# Designing a minibinder for a Streptomyces GST N-terminal domain-containing protein

The target is a GST N-terminal domain-containing protein from Streptomyces.

Target sequence: MPETTARSSLPCTPRIPCSADTPTPLVRGRIGVDRAGGFYPAPHRYELFLTEGCPESRALLSAVALLGLKGSVYVTTVPERPADAPEAHAALLSAYEATVHPFTGAPAVPALVDRWSGRLVSNHTADILDDLTGPLSEQVS

Starting binder sequence: QGEISDEDLKDVEFLVFDLAKLFGFSPGEAATIIKELKKESNSAESFFERAYRRIRQLARKHPKDDDTKNYKFLLAILRKIKKKLRRRQ

Modelled complex:
Amino acid sequence: MPETTARSSLPCTPRIPCSADTPTPLVRGRIGVDRAGGFYPAPHRYELFLTEGCPESRALLSAVALLGLKGSVYVTTVPERPADAPEAHAALLSAYEATVHPFTGAPAVPALVDRWSGRLVSNHTADILDDLTGPLSEQVS
Amino acid sequence: QGEISDEDLKDVEFLVFDLAKLFGFSPGEAATIIKELKKESNSAESFFERAYRRIRQLARKHPKDDDTKNYKFLLAILRKIKKKLRRRQ
């Protein structure tokens, strides 16, 4: 299945989509070094939004555990139904709205959010994983 | 000796399975990597070196540039995790 905007979804119950299953726009921000005013690594700055039943979310959760990042990167598991965790859904949606102009559609996970600016850093799983294993692990060690 | 704990080993196996799916391995290919991770070794090869060898073998079966880049990224991620786990022991 190609990653295209033509993917359809079932409309009976709104769900938080896994990014591999949705046409949600990709955001490819990266965690950098601490020289520019961008997304530099810092403990308790970033929040990773995940959902159950998503292989990409499970991979990132395992990486967080193995890298010892549970004490420095916030992890929020969002239920598939937004009504089951409306505050978490609202925070994720706000990050997409602050970053993608215009943002229409459902906010997808996995998503790495910068809590300081409220902006979405990335919803591209491979980039998130690279940043977790690189700059975000270096600041914790 | 300073080996991976049983709990960390389980986490690495889950990570390898999930990353294999993310990077385009079939379920059967992922299972062969997990089988290598569980194999008792009669050589000096470490746990991660056996996984690297299997992943490289699978990469040769998929010569497209995108598939090769995915296997390379998986190898790089596993190397970073190996380094982090060694510091914990």
């Amino acid at each position: 299945m190609p990653e295209t905007t033509a993917r359809s979804s079932l409309p009976c119950t709104p769900r938080i989509p896994c990014s591999a299953d949705t046409p949600t726009p990709l955001v490819r921000g990266r965690i950098g070094v601490d020289r520019a005013g961008g997304f530099y690594p810092a403990p308790h700055r970033y929040e990773l939004f995940l959902t159950e039943g998503c292989p990409e979310s499970r991979a990132l959760l395992s990486a967080v555990a193995l890298l010892g990042l549970k004490g420095s990167v916030y992890v929020t598991t969002v239920p598939e139904r937004p009504a089951d965790a409306p505050e978490a859904h609202a925070a994720l949606l706000s990050a997409y709205e602050a970053t993608v102009h215009p943002f229409t559609g459902a906010p997808a996970v996995p998503a790495l959010v910068d809590r300081w600016s409220g902006r979405l850093v990335s919803n591209h799983t491979a980039d998130i994983l690279d940043d977790l294993t690189g700059p975000l692990s270096e600041q914790v060690s | 000796q300073g080996e991976i704990s049983d709990e960390d080993l389980k986490d690495v196996e889950f990570l390898v399975f999930d990353l294999a799916k993310l990077f385009g391995f079939s379920p059967g290919e992922a299972a062969t990597i997990i089988k290598e991770l569980k194999k008792e070794s009669n050589s000096a090869e470490s746990f991660f070196e056996r996984a690297y060898r299997r992943i490289r073998q699978l990469a040769r079966k998929h010569p497209k540039d995108d598939d090769t880049k995915n296997y390379k990224f998986l190898l790089a991620i596993l190397r970073k995790i190996k380094k982090k786990l060694r510091r914990r022991q």

Every structure and outcome here is a computed prediction, with nothing measured in a laboratory.

## Helix 1 and its neighbours on helix 4

Round 1. What does L15M, in the binder's helix 1, do to the starting design?

Result: The variant is a poorer predicted binder. L15 rests against target A59 and L66, while the methionine version cannot be placed reliably. Branched leucine may fit this hydrophobic patch better than a more flexible chain.

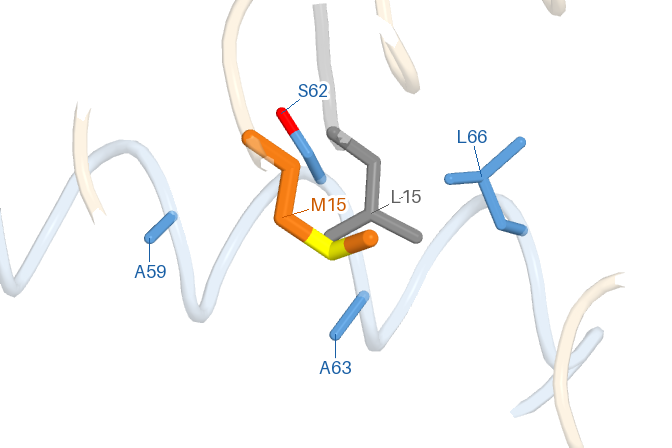
L15M beside target A59, S62, A63 and L66, with the old side chain gray, the new one orange and target residues blue. The close-ups each come from a single predicted structure, whose polar contacts are dashed; the discussion ignores those that don't recur across predictions.

Round 2. How does D8V, earlier in helix 1, fare?

Result: The modelled interface deteriorates. D8 only grazes target L66, and although valine could suit a leucine neighbour, no dependable binding arrangement emerges. That faint contact does not explain the loss.

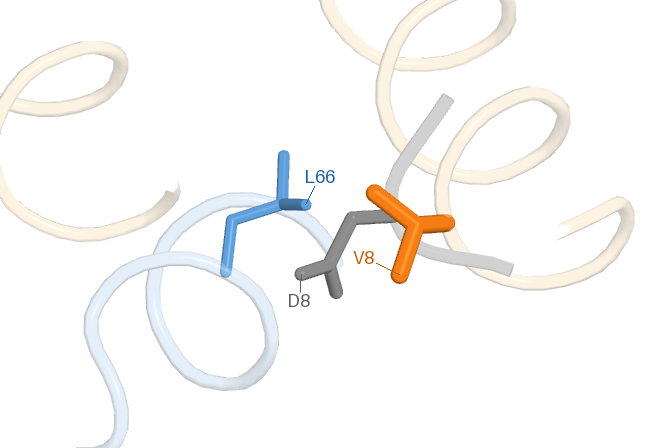
D8V near target L66.

Round 3. What happens with D8E, K21E and L85V together?

Result: This design is predicted to bind more weakly, and its placement is uncertain. Originally D8 brushes target L66, K21 lies against target P55, and L85 in helix 4 meets target L66. Reversing a charge or shortening the leucine could hurt, but the effects cannot be separated.

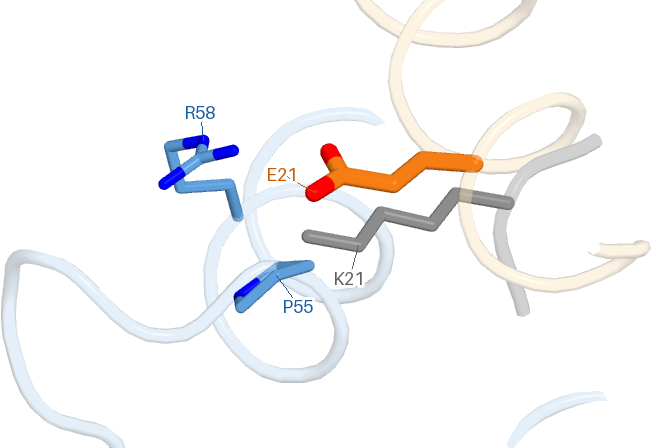
K21E with target P55 and R58.

Round 4. What follows from D18S in helix 1?

Result: It is expected to be a weaker binder. D18 sits against target R58 and A59 and forms a salt bridge with the arginine. Neutral serine cannot pair charges, which may be why the variant finds no convincing position.

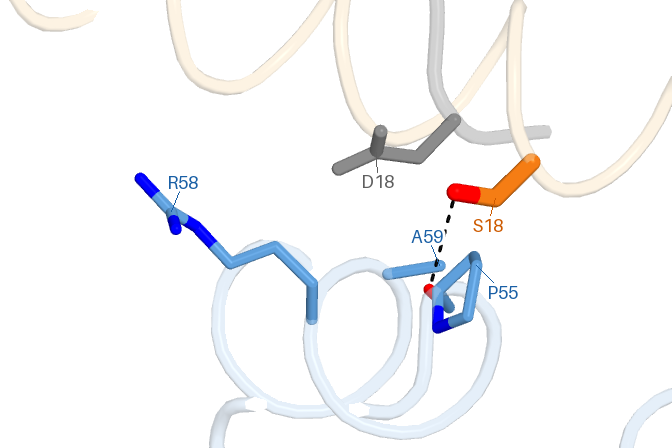
D18S beside target P55, R58 and A59.

Round 5. How do L15F, D18E and I77M combine?

Result: The modelled interface deteriorates, leaving no trustworthy new contacts. The edits alter L15 against target A59 and L66, the salt bridge to target R58, and I77 against target L129 and T133. Any of these changes in shape could disturb the fit.

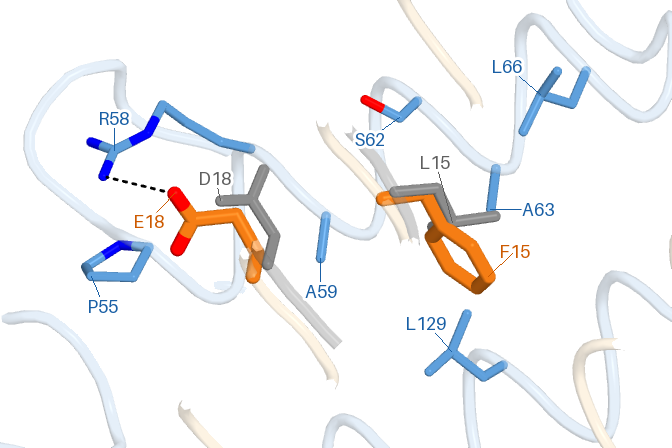
L15F and D18E among target R58, A59, L66 and L129.

Round 6. What about L19M, L22M and R88Y?

Result: Weaker binding is predicted, with no reliable docking. In helix 1, L19 contacts target A59 and L129, and L22 contacts target E56 and T125. In helix 4, R88 hydrogen-bonds to the backbone of target L66. Altered packing or loss of that bond could be responsible.

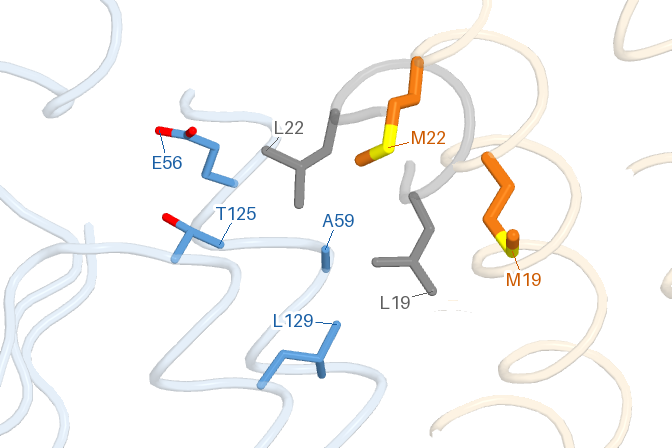
L22M and L19M, laid onto the earlier design's pose, near target E56, A59, T125 and L129.

Round 7. What is the effect of L15W?

Result: This is a poorer predicted binder, without a well-defined complex. Tryptophan is probably too bulky for the space leucine fills between target A59 and L66. Since methionine also loses, shape seems to matter beyond hydrophobicity alone.

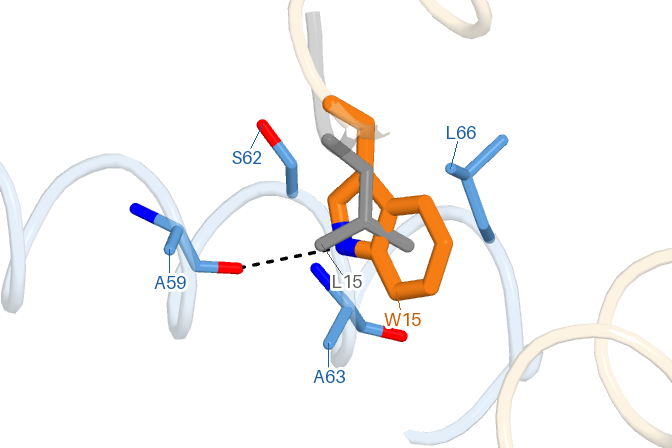
L15W with target A59, S62, A63 and L66.

Round 8. How does the binder respond to D8K, F14Y and F73Y?

Result: It is predicted to bind more weakly, so the starting sequence remains the best design so far. D8 and F14 only skim target L66 and S62 respectively, whereas F73 in helix 4 leans on target A126 and D130. An added hydroxyl there may fit badly, but the variant's placement is too uncertain to tell.

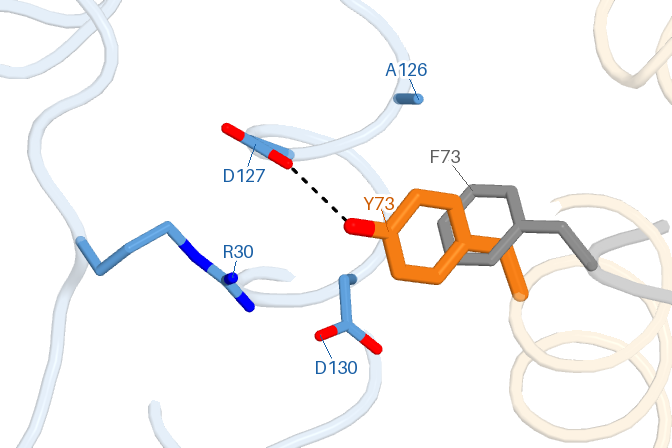
F73Y near target R30, A126, D127 and D130.

## Around target D130, T133 and R58

Round 9. What does A76K do in helix 4?

Result: The modelled interface improves. Alanine has no lasting target contact, but the long, positive lysine reaches target D130 and forms a salt bridge, the likely source of the gain. A76K is carried forward into the best design so far.

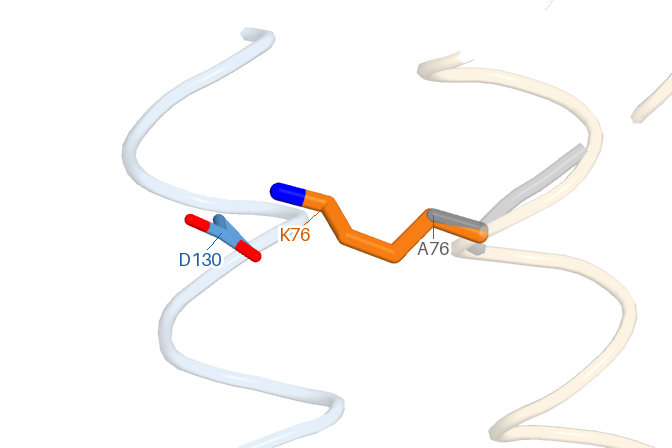
A76K and target D130.

Round 10. What comes of F14R, F17R and D18E in helix 1?

Result: Predicted binding is about the same, and the edits are dropped. Position 14 stays peripheral, and position 17 loses a faint contact with target R58. E18 preserves the salt bridge to that arginine and reaches target P55, but binder K21 now lies near target R58, where repulsion may offset any benefit.

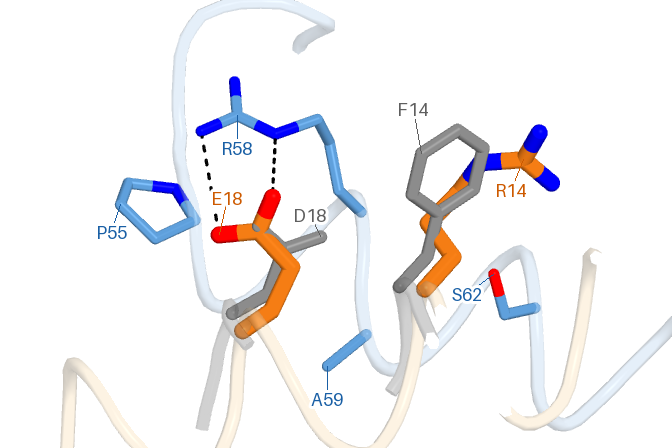
D18E and F14R beside target P55, R58, A59 and S62.

Round 11. How do V12A, I77T and K84S fare together?

Result: The design is expected to be a weaker binder. A12 scarcely reaches target L66, which valine covered, and T77 keeps target L129 but loses T133. S84 trades packing against target L67 for a hydrogen bond to the backbone of target T133. The binder shifts, and reduced hydrophobic contact plausibly outweighs the new polar contacts.

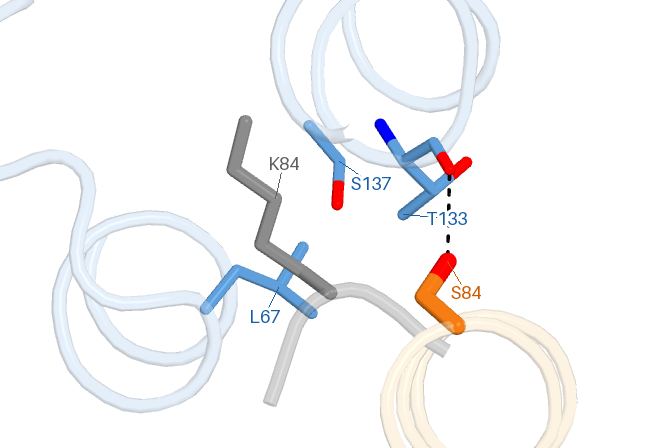
K84S, with the old binder laid onto the new pose, near target L67, T133 and S137.

Round 12. What does F14E do by itself?

Result: The modelled interface holds roughly steady, and the edit is not kept. Phenylalanine lightly brushes target R58 and S62, and glutamate brushes only the serine. Tolerance of such different chemistry suggests that this edge position contributes little.

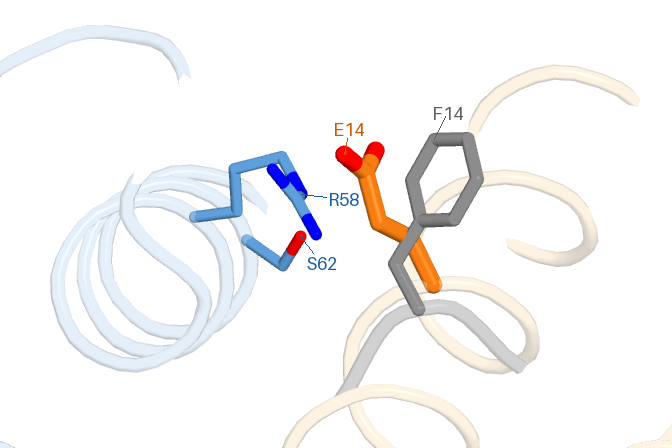
F14E with target R58 and S62.

Round 13. What happens with E13K, F14E and K80R?

Result: The variant is predicted to bind more tightly, and all three edits join the best design so far. In helix 4, R80 retains lysine's salt bridge to target D130 and packing against T133, while adding hydrogen bonds to target T133 and the D130 backbone. Binder I81 also picks up target L67.

Position 13 makes no steady contact and F14E alone changes little, so arginine, with its several hydrogen-bond donors, is the likeliest contributor, though K80R is not tested alone.

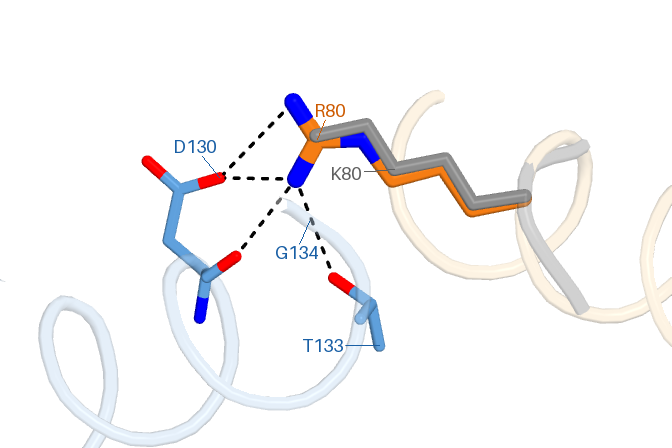
K80R beside target D130, T133 and G134.

Round 14. What is the effect of D11V, L22M and R80A?

Result: This is a far poorer predicted binder. A80 still touches target T133 but loses the salt bridge and both hydrogen bonds. In helix 1, M22 loses target P55, and nearby L19 loses target A59 and L129, although V11 adds target S62 and A65. The damage could come from either helix.

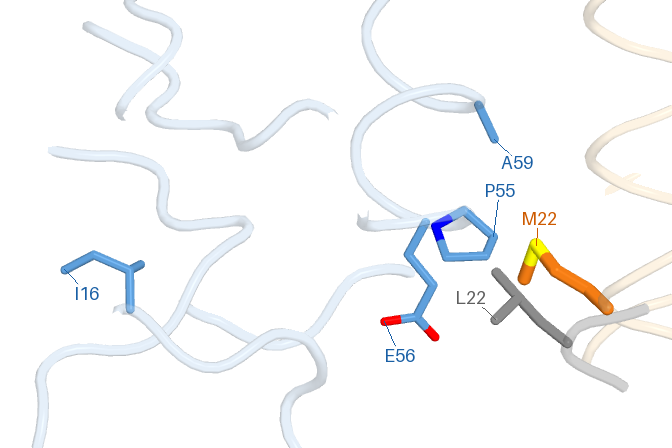
L22M near target I16, P55, E56 and A59.

Round 15. How does R80F fare alone?

Result: The modelled interface deteriorates sharply. Phenylalanine lies against target L67, T133 and S137, but cannot reproduce arginine's polar bonds. The binder shifts, and its K84 loses a hydrogen bond to the backbone of target S137. Extra packing appears a poor substitute for a positive side chain facing target D130.

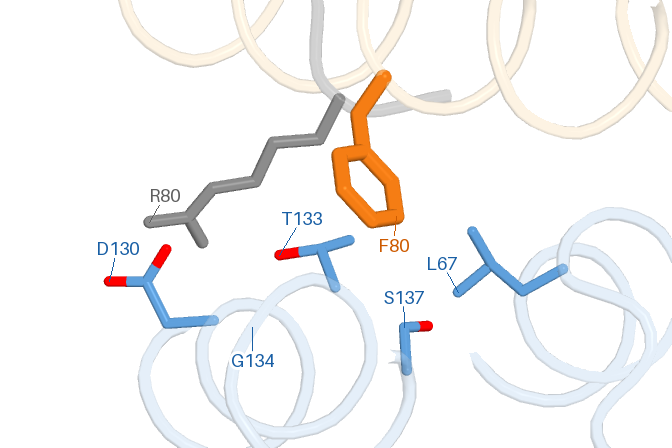
R80F among target L67, D130, T133 and S137.

## Along target L67, L129 and A59

Round 16. What follows from K84A in helix 4?

Result: It is expected to be a stronger binder and becomes the best design so far. Alanine keeps the contact with target L67 but gives up the bond to the backbone of target S137. Binder R87 now hydrogen-bonds to that serine, and binder F23 meets target A126, while binder D18 loses packing but retains its salt bridge. Removing the long lysine may let neighbours settle more favorably.

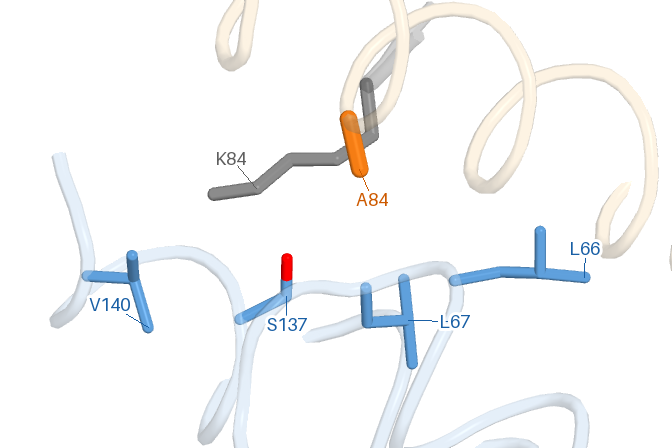
K84A with target L66, L67, S137 and V140.

Round 17. How do D11Q, R53I and F73L combine?

Result: Expected binding hardly changes, so none is kept. Q11 still meets target L66, and position 53 in helix 3 has no steady contact either way. L73 holds target A126 and D130 but loses L129. Some packing elsewhere also disappears, and the contacts do not explain why this costs so little.

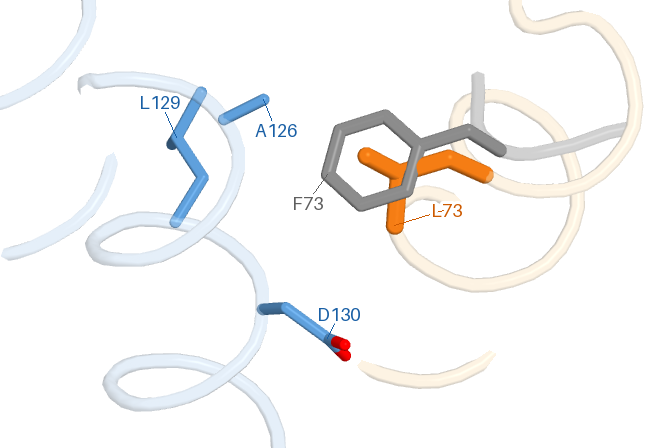
F73L beside target A126, L129 and D130.

Round 18. What does D18E do on its own?

Result: It is an about equally good predicted binder, and D18 stays. Glutamate maintains the salt bridge with target R58 and adds contact with target P55, while binder E14 also pairs with the arginine. Either acid seems adequate at 18, and a second bridge brings no evident gain.

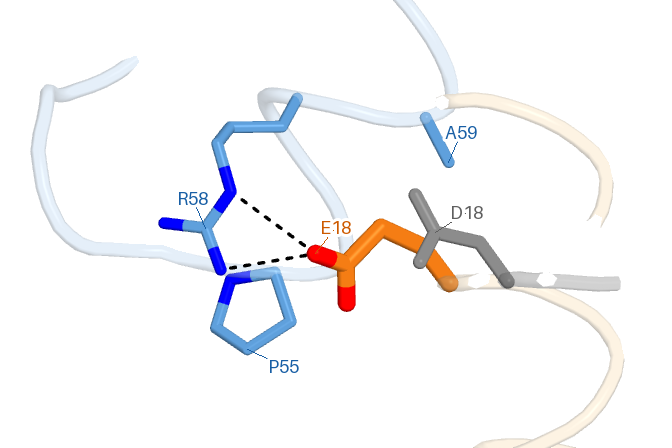
D18E with target P55, R58 and A59.

Round 19. What happens with I77W in helix 4?

Result: The variant is predicted to bind far more weakly and is discarded. Isoleucine fits against target L129 and T133, whereas tryptophan contacts target A59, L66 and L129 and hydrogen-bonds to the A59 backbone. The binder moves, its D8 and D11 leave target L66, and its F73 leaves target A126. The large ring probably wedges the surfaces out of register.

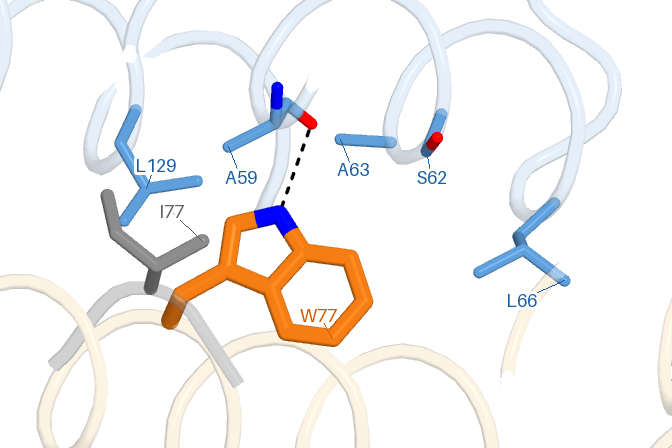
I77W, with the old binder laid onto the new pose, among target A59, L66 and L129.

## The whole interface

The overall best design comes from round 16 and carries E13K, F14E, A76K, K80R and K84A. It is a far better predicted binder than the start, with a confidently modelled interface.

Final binder sequence: QGEISDEDLKDVKELVFDLAKLFGFSPGEAATIIKELKKESNSAESFFERAYRRIRQLARKHPKDDDTKNYKFLLKILRRIKKALRRRQ

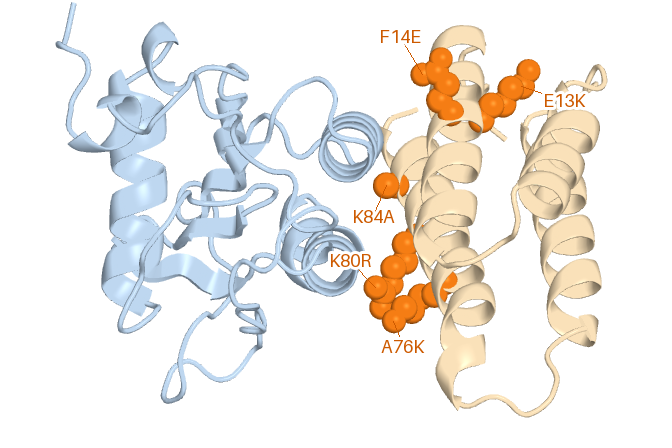
The final complex, with the target pale blue, the binder pale orange and side chains that differ from the start as orange spheres.

The predictions favor a hydrophobic face built from binder helices 1 and 4. Binder V12, L15, I81 and L85 gather around target L66, while binder L19, F73 and I77 cover target L129. Medium, branched side chains look best at 15 and 77. Tryptophan at either position and methionine at 15 are disfavored, as is the combined trimming of 12, 77 and 84.

Around that face, the predictions favor complementary charges: aspartate or glutamate at binder 18 for target R58, lysine at 76 for target D130, and arginine at 80 for target D130 and T133. Alanine is preferred to lysine at 84, beside target L67, and position 14 tolerates varied chemistry. The models argue against replacing the charged partners at 18 and 80 with neutral side chains, even when the replacement offers more packing.